The target was an ABM domain-containing protein from Francisella, possibly one domain of a longer chain. Its site combined a helical face with an adjoining strand, and the binder was a 120-residue nanobody. All structures and binding effects here were computed, and none was measured.

Target sequence: MSEKIIVFVRLDSKNGRNSELYELAKKLIEPINSELGCIHYELGCNKDGTVFEVITFTDENSHKVHMDSKHVQNFLAEIKDLDVEIEIEKFKACT

Starting nanobody: QVQLQESGGGLVQPGGSLRLSCAASGSIRSILLDGWYRQDPGKGRELVALIFSTGEIQYAGSVKGRFTISRDNAKNTVYLEMSSLKPEDTAVYYCNALALYRSTIIRQFWGQGTQVTVSS

Folding the sequences together gives this model.
């Protein structure tokens, strides 16, 4: 009955510091996978160093809890010097 | 688009107080993080204070106990209350927001800056 939420995230450092960005994003793996509402989390990058995440949440509230989490807040503070643009697409799972 | 407008800067004597305001307008959907930064001529911008959408707050060590950041969500406005001001606090103060820009992009936005001068 609950609709899963799939979130695709693209992160890119506009000042050319994607390897630092990736290292910071790696710190999120364990905390994100520990979230009760996180079903699946993948972190990757392409040859240009652009960082990608795919996260599946149990519902919309779980996505909100994720966005308000301490580990996401700390990440957002840490990337300030990297001039990061974040692009988010959110989908409801089709069944 | 998104606009941040600072006010409240000025000249004050050592030991004095000022209140800075930063009003956000335009197509802001969600603000994730508000902050105040300051800059001396010839230096980079240094963090002063952050306030998260959850209400959590962080301060630079040099201002802790003297400055207070707060947010009025109804007015989309962030404040910096500065007390016990020192000549070392003299700088251009900038507000910053990390916010949703368009429907899918999160980006930083900066105000134009307001001068604070602490001098006898």
């Amino acid at each position: 009955m609950s609709e899963k939420i799939i979130v695709f995230v693209r992160l890119d450092s506009k000042n050319g510091r994607n390897s630092e960005l990736y290292e910071l994003a790696k710190k999120l793996i364990e905390p994100i996978n520990s979230e009760l509402g996180c079903i699946h989390y993948e972190l990757g990058c392409n040859k240009d160093g652009t960082v990608f995440e795919v996260i599946t949440f149990t519902d919309e509230n779980s996505h909100k809890v994720h966005m308000d989490s301490k580990h996401v807040q700390n990440f957002l503070a840490e990337i300030k010097d990297l001039d990061v643009e974040i692009e988010i697409e959110k989908f409801k799972a089709c069944t | 688009q998104v606009q941040l407008q600072e006010s409240g800067g000025g000249l004050v004597q050592p030991g004095g107080s000022l209140r800075l305001s930063c009003a956000a307008s335009g197509s802001i959907r969600s603000i994730l993080l508000d902050g105040w930064y300051r800059q001396d001529p010839g230096k980079g911008r240094e963090l002063v204070a952050l306030i998260f959408s959850t209400g959590e707050i962080q301060y630079a060590g040099s201002v802790k106990g003297r400055f207070t950041i707060s947010r009025d969500n109804a007015k989309n406005t962030v404040y910096l209350e500065m007390s016990s001001l020192k000549p070392e606090d003299t700088a251009v103060y900038y507000c910053n927001a990390l916010a949703l820009y368009r429907s899918t992009i999160i980006r930083q936005f900066w105000g134009q800056g307001t001068q604070v001068t602490v001098s006898s």

Numbering is sequential along each chain rather than by an antibody scheme. Replacements were all in the binder's CDR loops, and each mutant was built from the best design so far, initially the starting nanobody.

The first mutant combined Phe52→Leu and Thr54→Ser in CDR2 with Ile105→Arg in CDR3. Phe52 had rested on target Gln73 and Ala77, Thr54 on Asp68 with a hydrogen bond to Gln73, and Ile105 on Glu85. With these replacements, the predicted complex was weaker. No reliable pose emerged to show why.

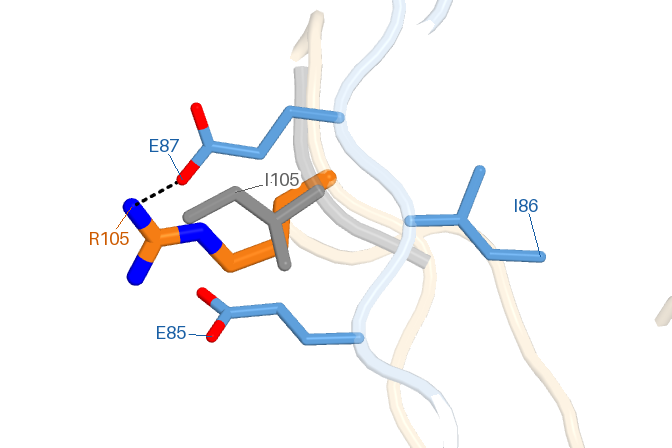
Ile105→Arg beside target Glu85, Ile86 and Glu87, with the old side chain gray, the new one orange and target residues blue. Only one of the repeated predictions is pictured each time, with dashes for its possible hydrogen bonds; the text follows the consensus of the predictions, so the two can differ.

Thr54→Leu came with Gln108→Lys, at a CDR3 residue that had hydrogen-bonded to the backbone of target Lys80. The modelled hold loosened. The binder's placement was uncertain, though two neighboring lysines might repel.

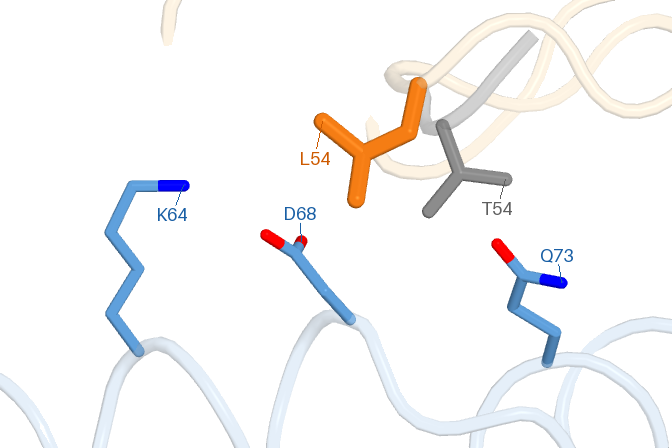
Thr54→Leu near target Lys64, Asp68 and Gln73, with the mutant overlaid on the earlier pose.

Asn96→Leu, Thr104→Ala and Ile106→Leu all fell in CDR3. Asn96 had hydrogen-bonded to target Lys80, while Thr104 and Ile106 paired backbone to backbone with target Ile88 and Ile86. Relative to the start, the predicted interaction weakened. No pose was dependable, but leucine could not have kept Asn96's side-chain hydrogen bond.

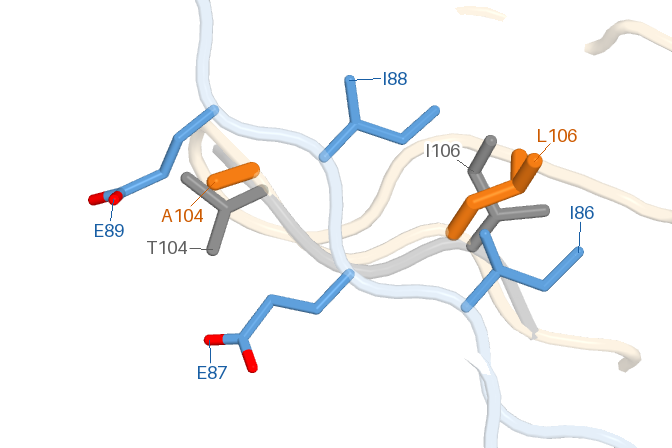
Ile106→Leu and Thr104→Ala along target Ile86 through Glu89.

Leu32→Tyr and Leu33→Ile altered two CDR1 residues lying on target Leu76, with Leu33 also touching Lys80. This was probably a far better binder by prediction, and it became the best design so far. Tyr32 reached target Met67, and Ile33 covered Leu76 and Ala77. Together they may have filled this hydrophobic patch more completely.

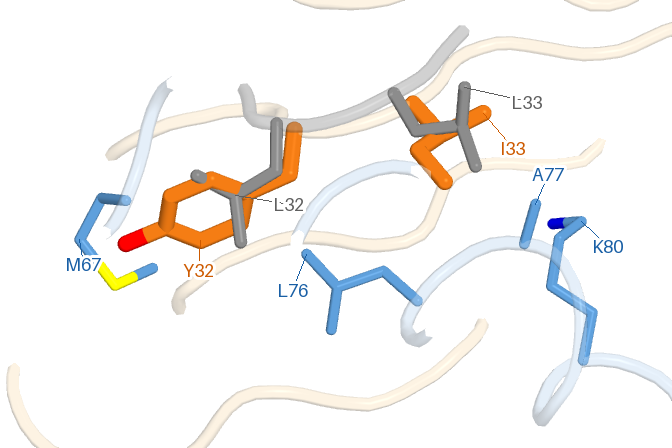
Leu33→Ile and Leu32→Tyr against target Met67, Leu76, Ala77 and Lys80.

Leu50→Phe and Ile106→Trp enlarged a CDR2 residue on target Lys80 and a CDR3 residue on target Ile86 and Ile88. Once they were introduced, the modelled complex was far weaker. Crowding was possible, but there was no trustworthy pose to check.

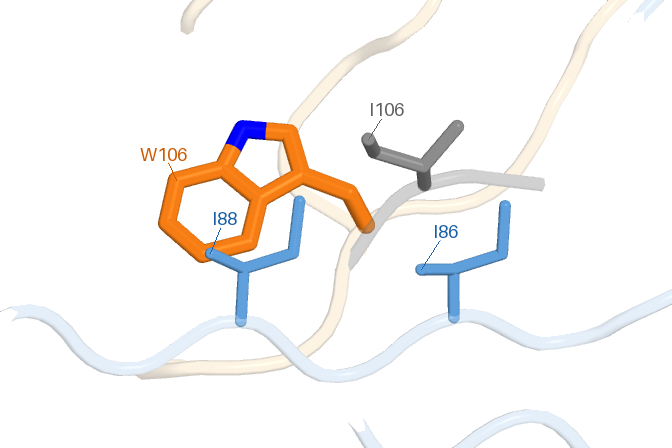
Ile106→Trp beside target Ile86 and Ile88.

Phe52→Leu returned with Thr54→Ile, both old residues having touched target Gln73. The predicted hold tightened, and both replacements were kept. Leu52 stayed on Gln73, and Ile54 spread across target Asp68, Lys70 and Gln73. Binder Ser53 gained a hydrogen bond to Gln73 as binder Glu56 lost one, and binder Gln108 lost packing on target Lys80. Broader coverage of the helix may have outweighed the losses.

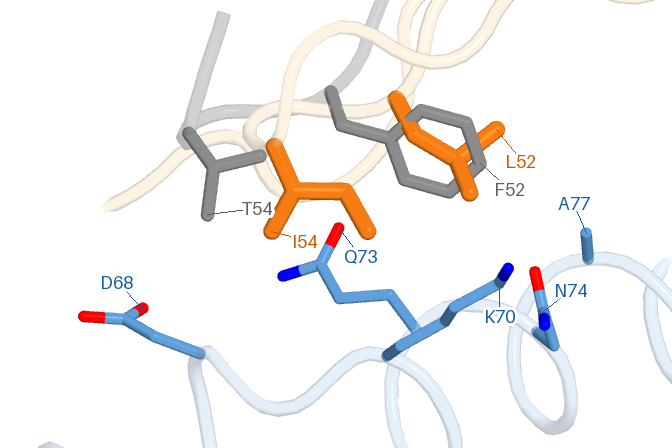
Thr54→Ile and Phe52→Leu among target Asp68, Lys70, Gln73, Asn74 and Ala77.

Thr104→Val and Gln108→Glu changed the residues hydrogen-bonded to target Ile88 and Lys80, respectively. Against the best design so far, the computed interaction was much weaker. The model found no convincing arrangement, leaving the cause open.

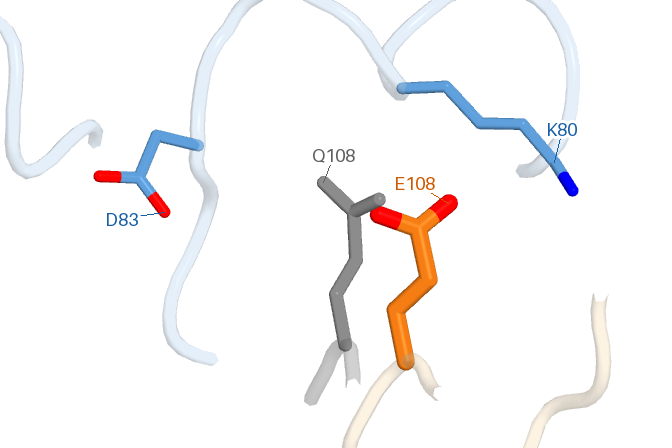
Gln108→Glu near target Lys80 and Asp83.

Gln58→Asn, Leu98→Ile and Ile105→Asp followed. Gln58 in CDR2 had grazed target Ala77, while in CDR3 Leu98 lay on Leu76 and Ile105 on Glu85. The prediction was a far worse binder. Its pose was unresolved, although an aspartate beside target glutamates could have been repelled.

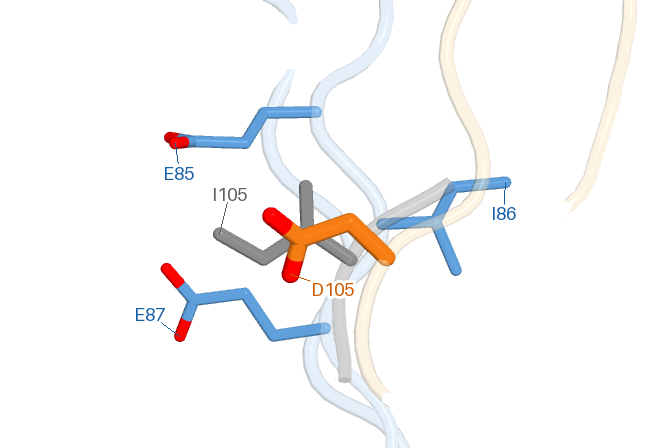
Ile105→Asp beside target Glu85, Ile86 and Glu87.

Gln108→Glu was next paired with Tyr32→Phe, whose old ring lay on target Met67 and Leu76. With both in place, the predicted complex was far weaker. Phe32 kept those contacts. Glu108 traded its hydrogen bonds for a salt bridge to target Lys80 but sat near target Asp83. That repulsion may have hurt, though the missing tyrosine hydroxyl could not be excluded.

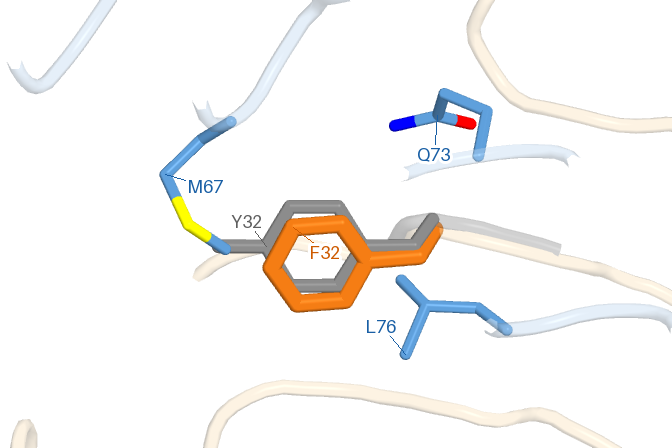
Tyr32→Phe against target Met67, Gln73 and Leu76.

Leu50→Arg and Ile105→Leu replaced residues resting on target Lys80 and Glu85, respectively. The modelled hold became far looser. No clear pose formed, but arginine would have brought a like charge toward the lysine.

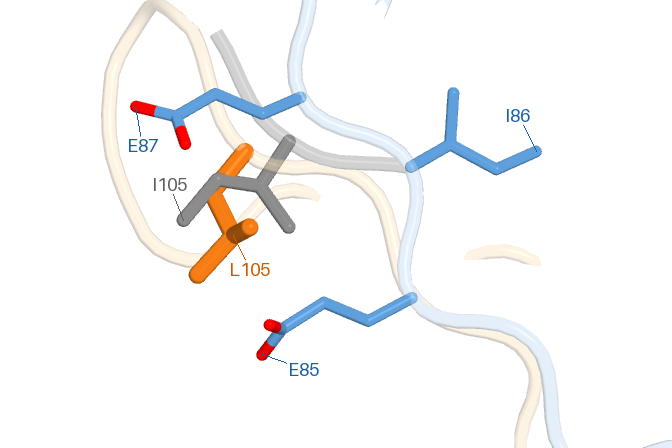
Ile105→Leu beside target Glu85, Ile86 and Glu87.

Tyr32→Val, Leu50→Tyr and Ile106→Leu altered the packing on target Met67 and Leu76, on Lys80, and on Ile86 and Ile88, in that order. The predicted interaction was much weaker than in the best design so far. Without a reliable pose, the three effects could not be separated.

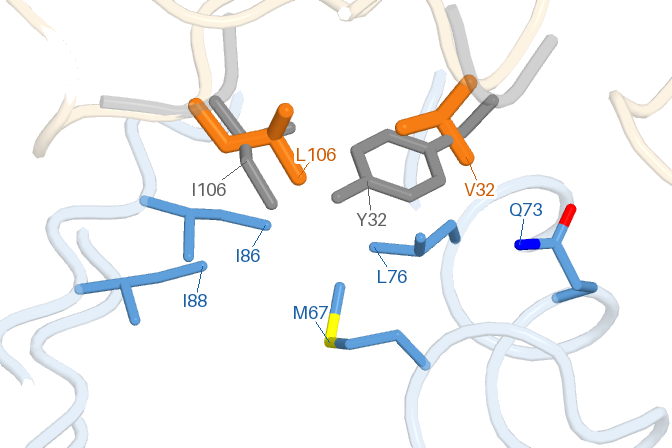
Ile106→Leu and Tyr32→Val with target Met67, Gln73, Leu76, Ile86 and Ile88.

Ile54→Leu, Leu98→Phe and Ile106→Phe replaced contacts with the target's Gln73 region, Leu76 and strand isoleucines, respectively. The model suggested a far worse binder. The pose shifted, taking Leu54 toward target Lys64. Both rings found hydrophobic partners, but the backbone pairing with target Ile86 disappeared, as did the packing of binder Ile33 and Leu50 on target Lys80. The added bulk may have displaced the binder.

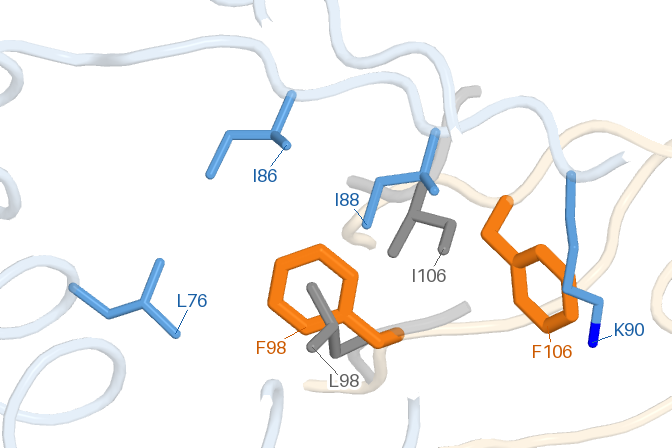
Ile106→Phe and Leu98→Phe near target Leu76, Ile86, Ile88 and Lys90, with the earlier binder overlaid on the mutant's pose.

Leu98→Asp, Ser103→Gly and Ile106→Met came together in CDR3. Leu98 had covered target Leu76 and Ile106 the strand, while Ser103 had no lasting contact. When these were introduced, the computed complex was weaker. Asp98 formed a salt bridge with target Lys80, and Met106 touched Leu76 and Ile86. The new charge pair may not have repaid the lost leucine packing.

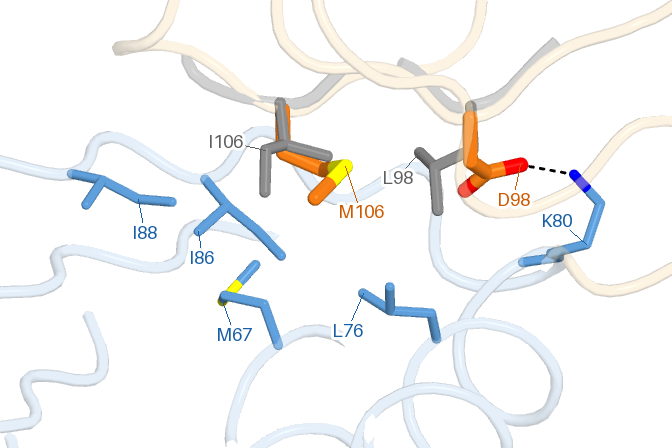
Ile106→Met and Leu98→Asp among target Met67, Leu76, Lys80, Ile86 and Ile88.

Leu50→Trp, Ser53→Arg and Thr104→Ile changed residues contacting target Lys80, Gln73 and Ile88, respectively. The predicted hold loosened greatly. Trp50 lay on target Ala77 instead, and Ile104 kept its backbone pairing. Arg53 gained a salt bridge to target Asp68 but lost the serine's side-chain hydrogen bond. Reduced contact with Lys80 and Gln73 was a plausible cost.

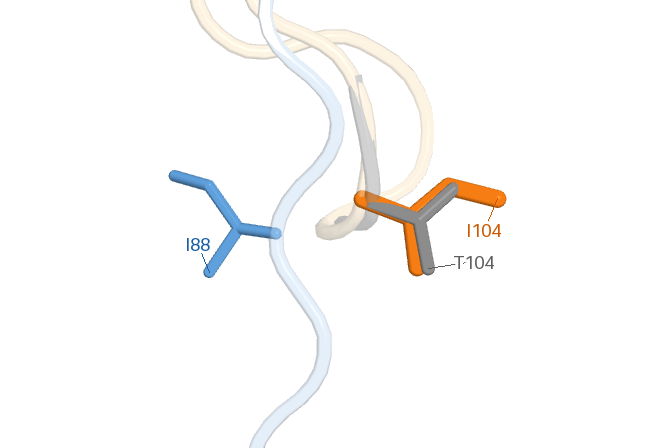
Thr104→Ile beside target Ile88.

Leu98→Tyr and Arg107→Gly replaced the residue on target Leu76 and a CDR3 residue then only brushing target Val84. Compared with the best design so far, the modelled interaction was far weaker. The pose was uncertain; a crowded ring or a floppier loop might have contributed.

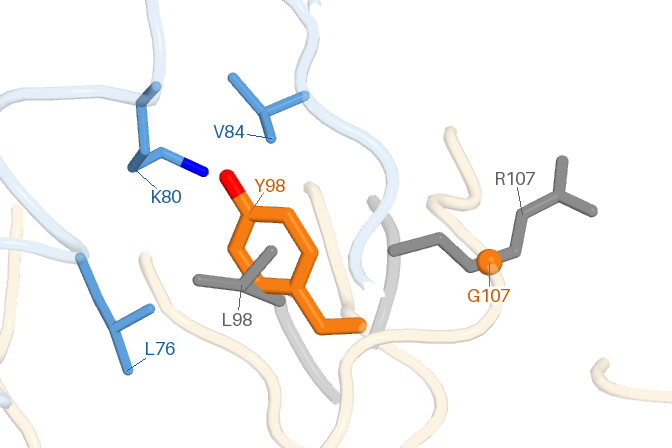
Leu98→Tyr and Arg107→Gly near target Leu76, Lys80 and Val84, with the mutant overlaid on the earlier pose.

Ser30→Arg in CDR1 and Tyr101→Leu in CDR3, where neither old residue had a stable contact, accompanied Ile106→Met on the target strand. The prediction was a far better binder, and all three were carried forward. Arg30 formed a salt bridge with target Asp68, while Leu101 still lacked steady contact. Met106 spanned target Leu76 and Ile86, retaining the backbone pairing. Binder Thr104 added a hydrogen bond to the target Ile88 backbone, and Ile54 left target Lys70. The salt bridge and methionine packing were plausible contributors, but neither was tested alone.

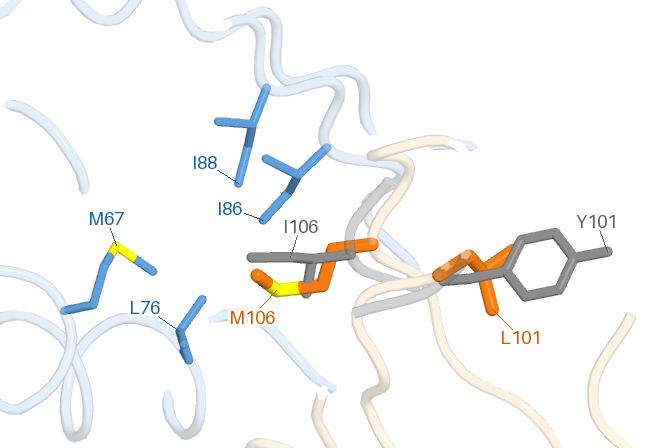
Ile106→Met and Tyr101→Leu with target Met67, Leu76, Ile86 and Ile88.

Ser53→Ala and Gln108→Asp changed hydrogen-bonding partners of target Gln73 and Lys80. With these, the predicted complex was weaker. Ala53 kept only its backbone bond, although Ile54 regained target Lys70. Asp108 paired with Lys80 but approached target Asp83, as glutamate had. Lost hydrogen bonds and repulsion were the likely costs.

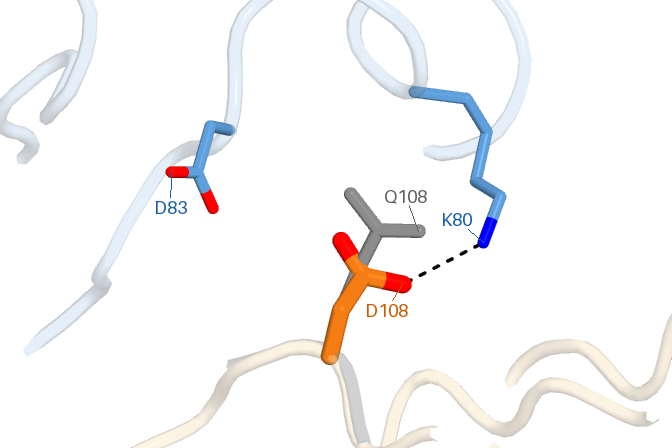
Gln108→Asp near target Lys80 and Asp83.

Tyr32→Ala and Ile33→Val shrank the CDR1 pair covering target Met67, Leu76, Ala77 and Lys80. The computed hold was far looser. Ala32 only skimmed target Gln73 and Leu76, and Val33 lost Ala77, suggesting that the patch needed larger side chains.

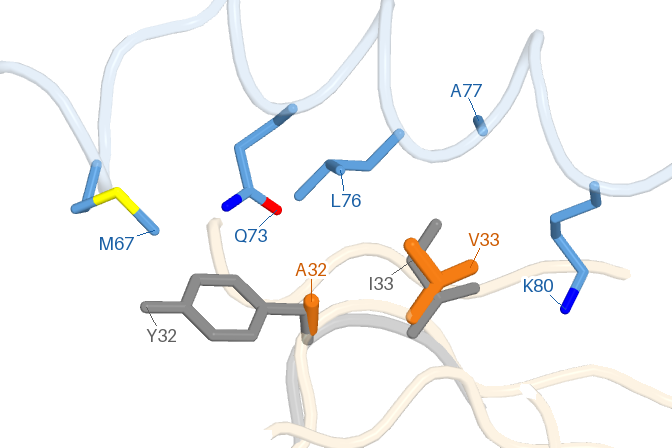
Ile33→Val and Tyr32→Ala against target Met67, Gln73, Leu76, Ala77 and Lys80.

Arg30→Tyr, Thr104→Ile and Ile105→His replaced the partners of target Asp68, of Ile88, and of Glu85 and Glu87, respectively. Relative to the best design so far, the predicted interaction was much weaker. Tyr30 hardly reached Asp68, and His105 kept only Glu87. Ile104 retained its backbone pairing and touched target Glu89 but lost the extra hydrogen bond. Losing that bond and the salt bridge probably mattered.

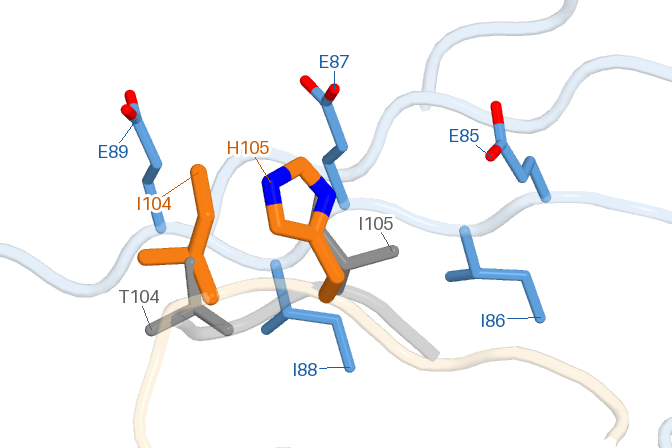
Thr104→Ile and Ile105→His along target Glu85 through Glu89.

The best design overall carried Ser30→Arg, Leu32→Tyr, Leu33→Ile, Phe52→Leu, Thr54→Ile, Tyr101→Leu and Ile106→Met. It was predicted to bind far better than the start, with a confidently modelled interface.

Final nanobody: QVQLQESGGGLVQPGGSLRLSCAASGSIRRIYIDGWYRQDPGKGRELVALILSIGEIQYAGSVKGRFTISRDNAKNTVYLEMSSLKPEDTAVYYCNALALLRSTIMRQFWGQGTQVTVSS

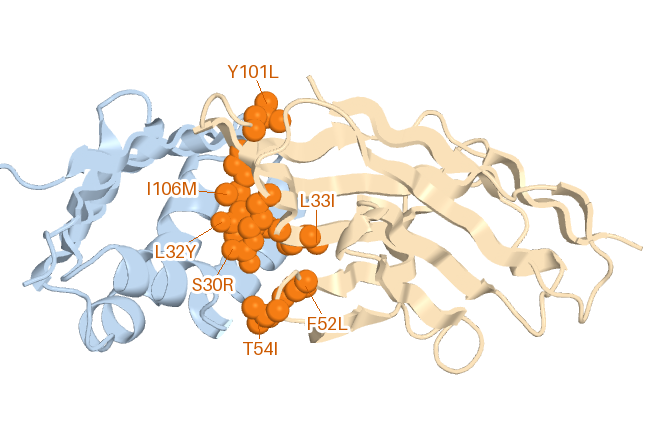
The whole final complex, with the target pale blue, the binder pale orange and side chains differing from the start as orange spheres.

The predictions favored hydrophobic cover over target Met67, Leu76 and Ala77, supplied by binder Tyr32, Ile33, Leu98 and Met106. They favored CDR3 backbone pairing with target Ile86 and Ile88, with threonine at binder position 104 and isoleucine at 105. Target Asp68 suited a positive charge at binder position 30, and target Gln73 suited a small hydrogen-bonding Ser53 between aliphatic Leu52 and Ile54. Target Lys80 was best met by the binder's neutral amides Asn96 and Gln108, with packing from Leu50 and framework Tyr37.

Because replacements always came in groups, the cautions were inferences. The predictions disfavored aromatic bulk at binder positions 50, 98 and 106, small residues at 32 and 33, and acids at 108 near target Asp83. New salt bridges did not rescue mutants that gave up existing packing or hydrogen bonds.